The target is the phosphatase NudJ from an unclassified Actinomycetota bacterium: MDGVDDARADLVPHGGDAAASAPPSGHTPTIRVAGLLIHEETILMVEQGRGEERYWLLPGGGVLFGETLADALKRELQEELGLRVGVQQLVGIVESISPDPDYAKHVVHLIFAISAPVEALPEPRDEKVLAARFLTELELRSADVRPPVAEFLAACTREMPSAPHYLGRRW

The starting design is a 63-residue minibinder: MRRYDVPFQSPDGKPVTLTIEFDDDNDGELSEEEERAILEEFRRYGSPDAEEMLEIIKERLRR

Predicted structure:
Amino acid sequence: MDGVDDARADLVPHGGDAAASAPPSGHTPTIRVAGLLIHEETILMVEQGRGEERYWLLPGGGVLFGETLADALKRELQEELGLRVGVQQLVGIVESISPDPDYAKHVVHLIFAISAPVEALPEPRDEKVLAARFLTELELRSADVRPPVAEFLAACTREMPSAPHYLGRRW
Amino acid sequence: MRRYDVPFQSPDGKPVTLTIEFDDDNDGELSEEEERAILEEFRRYGSPDAEEMLEIIKERLRR
Repeated sequence: MDGVDDARADLVPHGGDAAASAPPSGHTPTIRVAGLLIHEETILMVEQGRGEERYWLLPGGGVLFGETLADALKRELQEELGLRVGVQQLVGIVESISPDPDYAKHVVHLIFAISAPVEALPEPRDEKVLAARFLTELELRSADVRPPVAEFLAACTREMPSAPHYLGRRW
Repeated sequence: MRRYDVPFQSPDGKPVTLTIEFDDDNDGELSEEEERAILEEFRRYGSPDAEEMLEIIKERLRR
């Protein structure tokens, strides 16, 4: 039964889980690559804002159709900070799925270790980026880090994991 | 004297930093010996694109 399947599939039990695999039109998960640059036990972070809200995240951005993950990350670091980087291994995977009905967001974050010559603090080149700083473990734990993976990042300043970690859903 | 720190992963998973020093009057010219040494360090520690990292360093030195 086509459109009538909803009527025949009893209203209540329907499709809730199946519907979860087929979200409302126009919304699909996106992929964000992020760079983890560790220097002297600090991590390069960027500050962004939404309204009066301020928060920190790893520099990076969305993957465009036709790009590899590494190329997207290189492009985003150049765009955001004027920073040309080498991309190393995948370190972690985290899913940001908004619980807020008025803010539809579903992002799979892929965190890569990166390397670049560090001489001076990178300057923001994208108006969304309010600041760029190397944050210590203590600063990471006290900051509003998004997605909320500050403990994982802090641990990486001491020792990178031997294999990428799937961190699950973090919001 | 200009100094560039280049942090990256060591084979054992700990952060490692390659430090490169130049005279202030050096405008980005690396000798062939210096280039080879930098490549060897990145390759020893498993950088996936040692040649790319060398080019990134050279570009940064020319600024």

The site centers on the target's strand residues S115 to V118 and the adjoining E119, with H39, Q88, M160, K74 and R84 around them. The binder meets it mainly with its first strand and second helix. All structures and binding outcomes here come from computation, not measurement. Each step edits the parent, the best design so far.

## Step 1: P7 and R63

P7->K with R63->F is predicted to diminish binding. In the parent, first-strand P7 rests against the target's I38, H39 and V118, while terminal R63 only grazes E119. The variant has no reliable pose. A charged lysine may suit that largely nonpolar patch poorly, but neither edit is isolated.

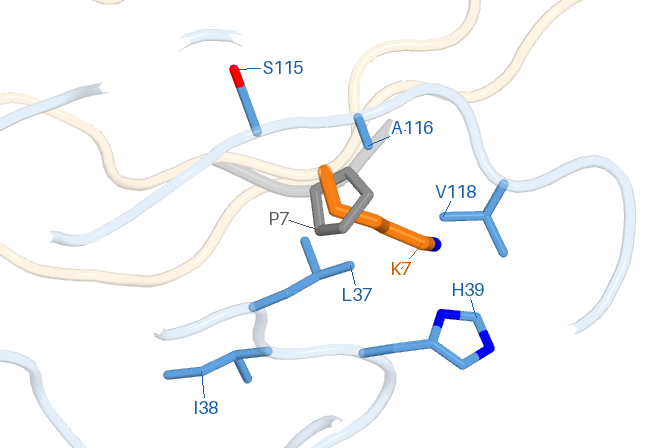
P7->K near the target's I38, H39 and V118, with the old side chain gray, the new one orange and target residues blue. The close-ups each come from a single predicted structure, whose polar contacts are dashed; the discussion ignores those that don't recur across predictions.

## Step 2: V6 and I56

Pairing V6->N with I56->R is also predicted to diminish binding. Both original side chains touch the target's P117, and helical I56 also meets R84 and V85. The new placement is uncertain, but polar groups may sit badly against proline, and arginine could repel R84.

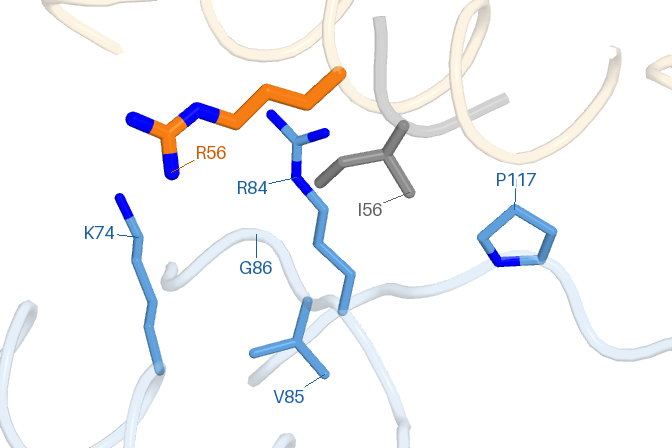
I56->R, overlaid on the parent's pose, near the target's R84, V85 and P117.

## Step 3: R60

R60->A is predicted to diminish binding. From the second helix, R60 lies against the target's P117, hydrogen-bonds to its backbone and forms a salt bridge with E119. No dependable pose emerges, but alanine is probably too short to replace any of this.

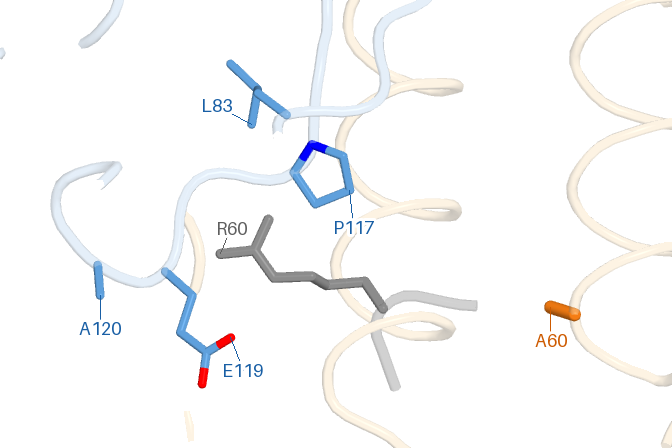
R60->A, overlaid on the parent's pose, beside the target's P117 and E119.

## Step 4: P48 and E55

Together, P48->M and E55->Y are expected to diminish binding. The binder's loop residue P48 leans on the target's Q88, and helical E55 just brushes R84. Losing proline may loosen the loop, though the uncertain pose leaves the cause open.

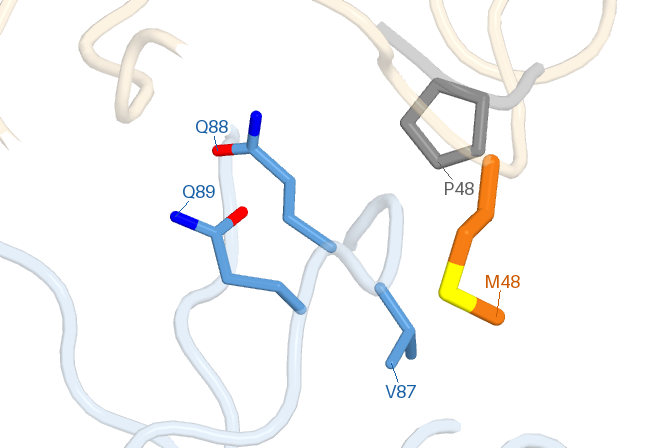
P48->M beside the target's Q88 and Q89.

## Step 5: P7

P7->L is predicted to boost binding greatly. Proline touches the target's I38, H39 and V118, with a backbone hydrogen bond to S115. Leucine keeps H39 and V118, reaches L37 and F134, and pairs backbone to backbone with A116. It likely fills the hydrophobic patch better while supplying the backbone NH that proline lacks. The binder's F8 also settles against S115, and its R2 pairs with E119. This variant becomes the parent.

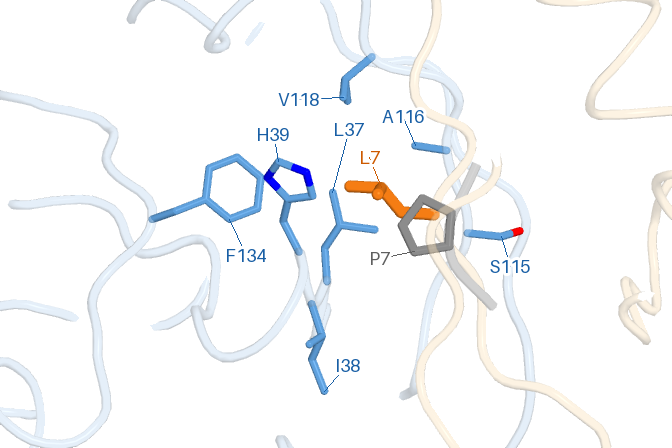
P7->L among the target's L37, H39, A116, V118 and F134.

## Step 6: F8 and K14

F8->N with K14->R is predicted to diminish binding sharply. The parent's F8 covers the target's S115, and K14, on the second strand, forms a salt bridge with E159. The variant cannot be placed with confidence. Arginine preserves the charge, so losing the ring is the more drastic change chemically.

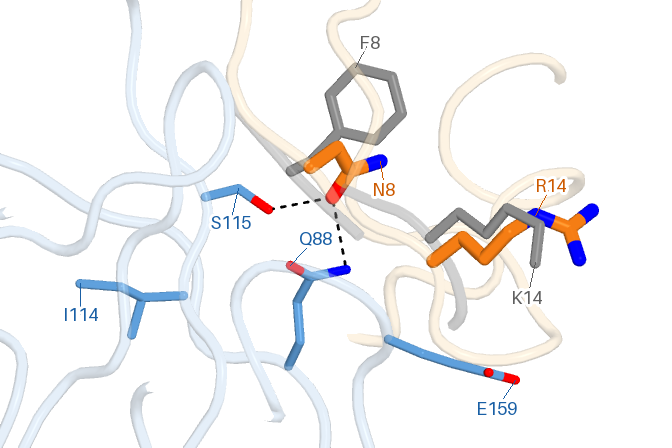
F8->N and K14->R near the target's S115 and E159.

## Step 7: D5

A large predicted drop in binding follows D5->Y. Either first-strand residue makes the same backbone hydrogen bond with the target's V118. Elsewhere, the binder's Y4 loses its hydrogen bond to E119 and K14 its salt bridge, while T17 gains a bond to H39. These shifts do not clearly explain so large an effect.

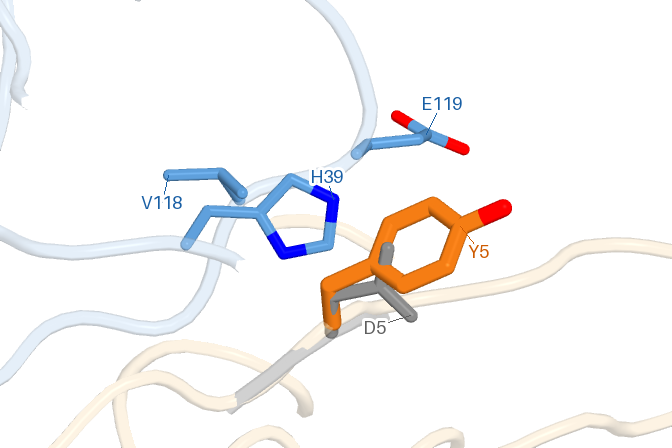
D5->Y near the target's H39, V118 and E119.

## Step 8: Y4 and E59

Combining Y4->A and E59->I is predicted to diminish binding severely. In the parent, strand residue Y4 lies against and hydrogen-bonds to the target's E119, and helical E59 pairs with R84. No trustworthy pose remains, and losing either the ring or the charge could be responsible.

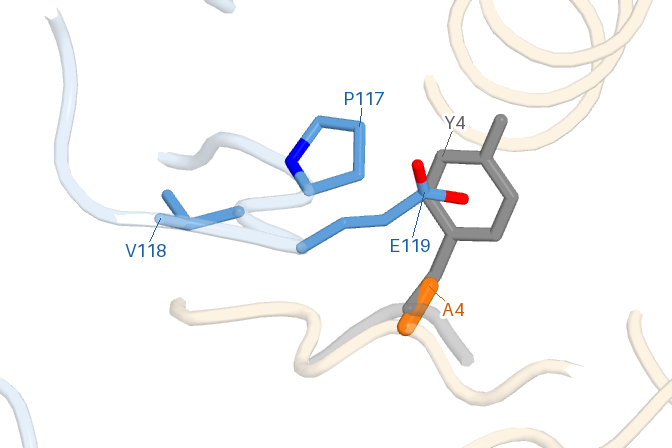
Y4->A beside the target's P117, V118 and E119.

## Step 9: K14

K14->R alone leaves predicted binding about unchanged, and the parent stays. Lysine's salt bridge with the target's E159 disappears, and arginine finds no lasting partner. The bridge thus seems dispensable, which points to F8->N as the main cost in step 6.

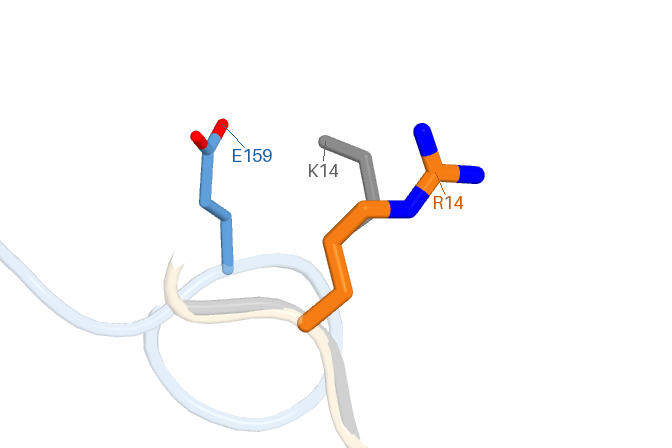
K14->R near the target's E159.

## Step 10: E59

E59->R is predicted to diminish binding strongly. Glutamate forms a salt bridge with the target's R84, whereas arginine lies against R84 with a like charge. Turning attraction into repulsion is the likely cause.

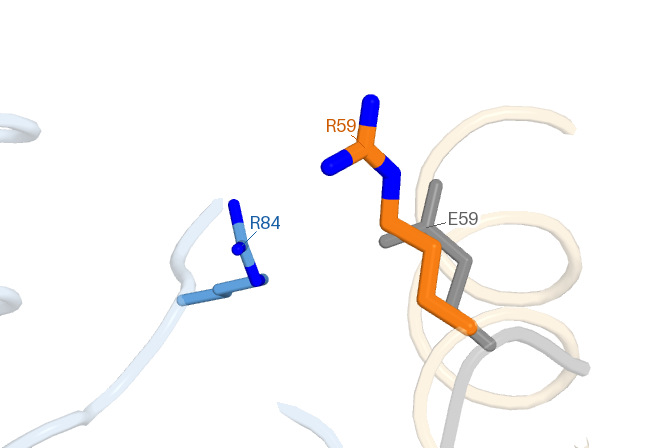
E59->R beside the target's R84.

## Step 11: D49 and E52

With D49->G and E52->S, predicted binding falls steeply. The parent's loop residue D49 hydrogen-bonds to the target's S115, and helical E52 pairs with K74. The variant's pose is unresolved. Removing both carboxylates may unsettle this end of the helix, but their shares cannot be separated.

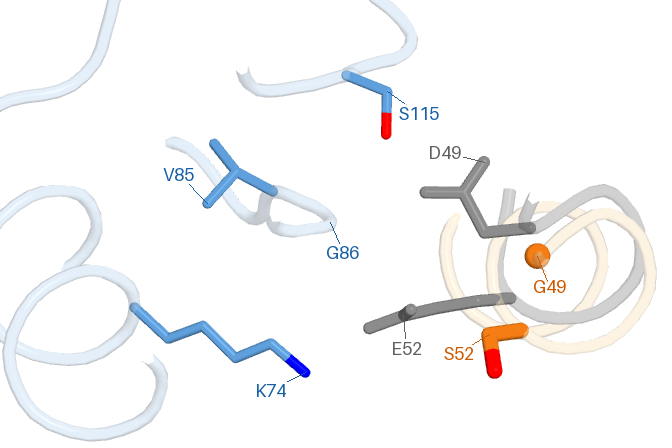
D49->G and E52->S, overlaid on the parent's pose, near the target's S115 and K74.

## Step 12: M53

M53->T is predicted to diminish binding substantially. Methionine extends from the second helix across the target's S115, A116 and P117. The variant has no convincing pose. Threonine is shorter, more polar and less suited to a helix, so it probably cannot cover this stretch.

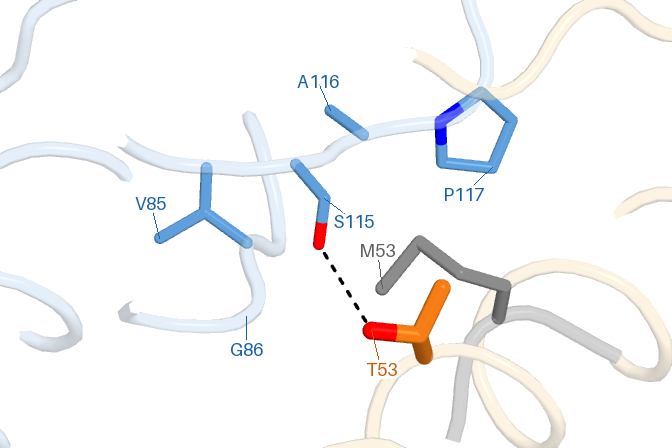
M53->T facing the target's S115, A116 and P117.

## Step 13: Y4

Y4->M is expected to diminish binding. Methionine keeps contact with the target's E119 and adds P117, but cannot make tyrosine's hydrogen bond. The extra contact apparently does not make up for losing the ring and its hydroxyl.

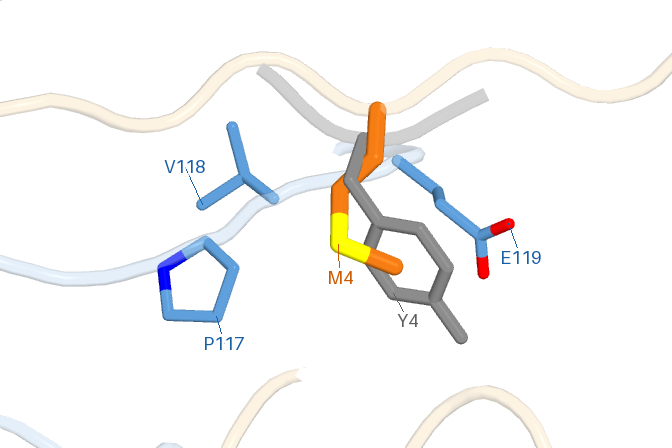
Y4->M beside the target's P117 and E119.

## Step 14: L7 and Q9

L7->P with Q9->Y is predicted to diminish binding markedly. The restored proline gives up the target's L37, F134 and backbone pairing with A116. First-strand Y9 keeps glutamine's backbone bond to Q88 and adds contact with I38 and a bond to the C156 backbone. Undoing step 5 plausibly accounts for the drop, leaving tyrosine's own effect unknown.

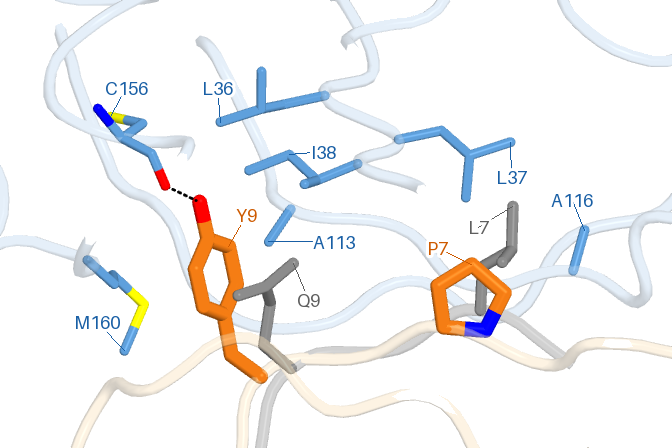
L7->P and Q9->Y near the target's L37, I38, A116, C156 and M160.

## Step 15: P15 and R60

P15->N with R60->M is predicted to boost binding. On the second strand, asparagine keeps proline's contact with the target's I38 and adds hydrogen bonds to the backbone of C156 and T157. Methionine trades arginine's salt bridge with E119 for contact with P117, offering reach that alanine lacked in step 3. Either edit may drive the gain, which comes even though the binder's Y4 loses its hydrogen bond. Both are carried into the new parent.

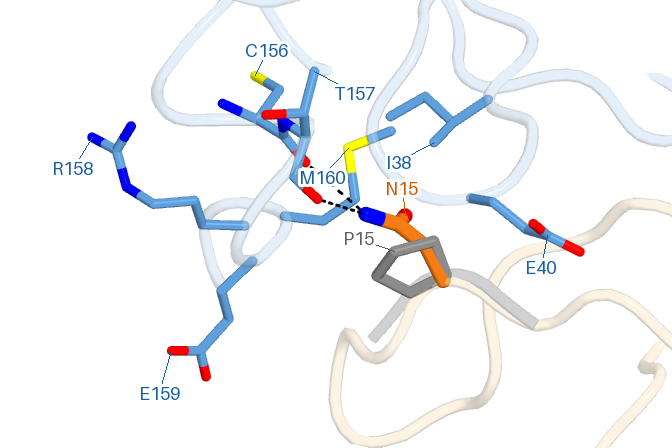
P15->N near the target's I38, C156 and T157.

## Step 16: S47

S47->A is predicted to have little effect on binding, so the parent is kept. Neither side chain at this loop position holds a steady contact with the target. The binder's D49 loses its hydrogen bond to S115, suggesting that this bond matters little.

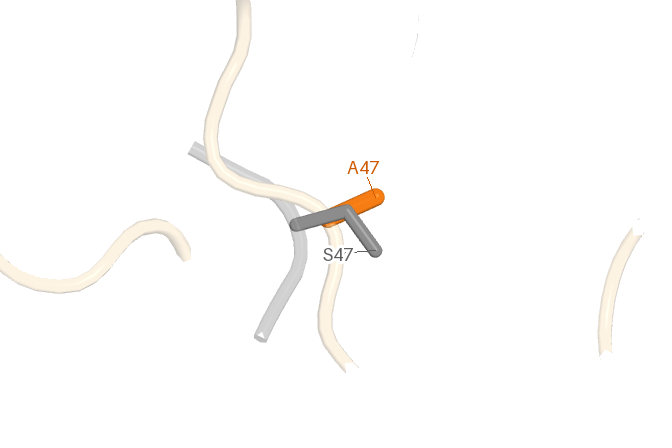
S47->A, with no target residue near enough to be drawn.

## Step 17: D5 and I20

D5->Y with I20->L is predicted to diminish binding. In this parent, D5 hydrogen-bonds to the target's H39. Tyrosine loses that bond, though it touches H39 and V118 and keeps the backbone pairing. Position 20, on the second strand, makes no stable target contact either way. Step 7 makes tyrosine the likelier cause, but an effect of leucine on the fold remains possible.

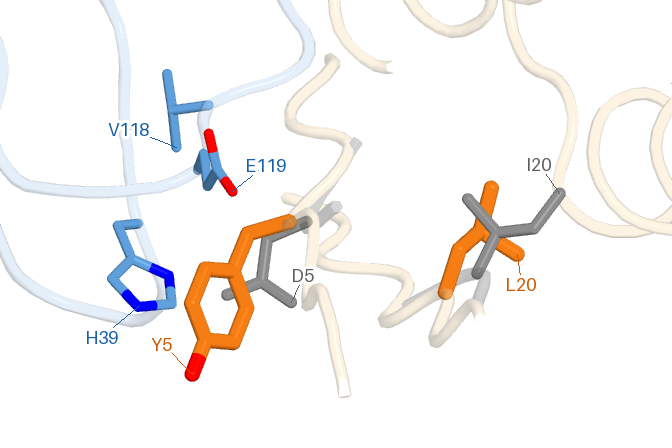
D5->Y and I20->L, with the target's H39, V118 and E119.

## Step 18: F8

F8->Q is predicted to diminish binding considerably. Phenylalanine sits against the target's S115, whereas glutamine only skims S115 and Q88. The binder's Q9 also loses its backbone bond to Q88, and N15 its bond to T157. Together with step 6, this suggests that the ring steadies the strand in a way polar amides cannot.

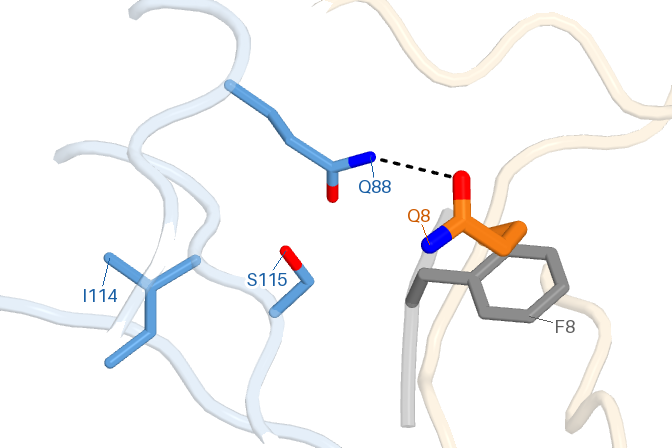
F8->Q near the target's Q88 and S115.

## Step 19: Q9

Q9->P brings a large predicted loss of binding. Proline still touches the target's Q88 and M160, but loses A113 and the backbone hydrogen bond to Q88. Its missing NH and constrained backbone probably disrupt the strand's fit.

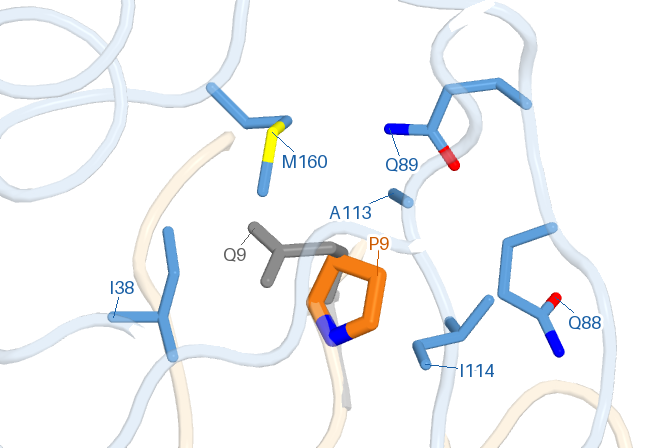
Q9->P among the target's Q88, A113 and M160.

## What the target wants

The best design comes from step 15 and carries P7->L, P15->N and R60->M: MRRYDVLFQSPDGKNVTLTIEFDDDNDGELSEEEERAILEEFRRYGSPDAEEMLEIIKEMLRR

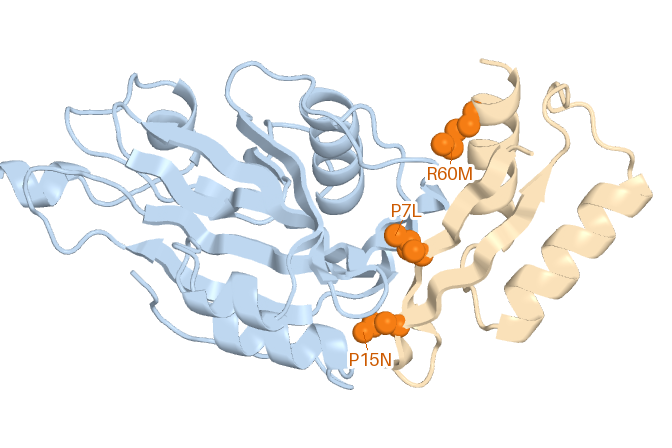
The final complex, with the target pale blue, the binder pale orange and side chains changed from the start as orange spheres.

This design is predicted to bind far better than the start, with a confidently modelled interface. The predictions favor a first strand that hydrogen-bonds through its backbone to the target's V118, A116 and Q88. Leucine at binder position 7, against the target's L37, V118 and F134, gives the clearest gain. Around it, the favored binder residues are tyrosine at 4, aspartate at 5 and phenylalanine at 8.

On the binder's helix, the predictions favor sizeable nonpolar side chains at 53, 56 and 60 over the target's S115 to P117, and glutamate at 59 facing R84. The binder's E52 pairs with K74, though it is never tested alone. Asparagine at binder position 15, bonding to the backbone of the target's C156 and T157, is favored in combination with M60.

The changes to avoid in the binder are proline at 7 or 9, tyrosine at 5, polar amides at 8, short side chains at 53 or 60, and positive charge at 59. Binder positions 14 and 47 appear tolerant of the conservative edits tried.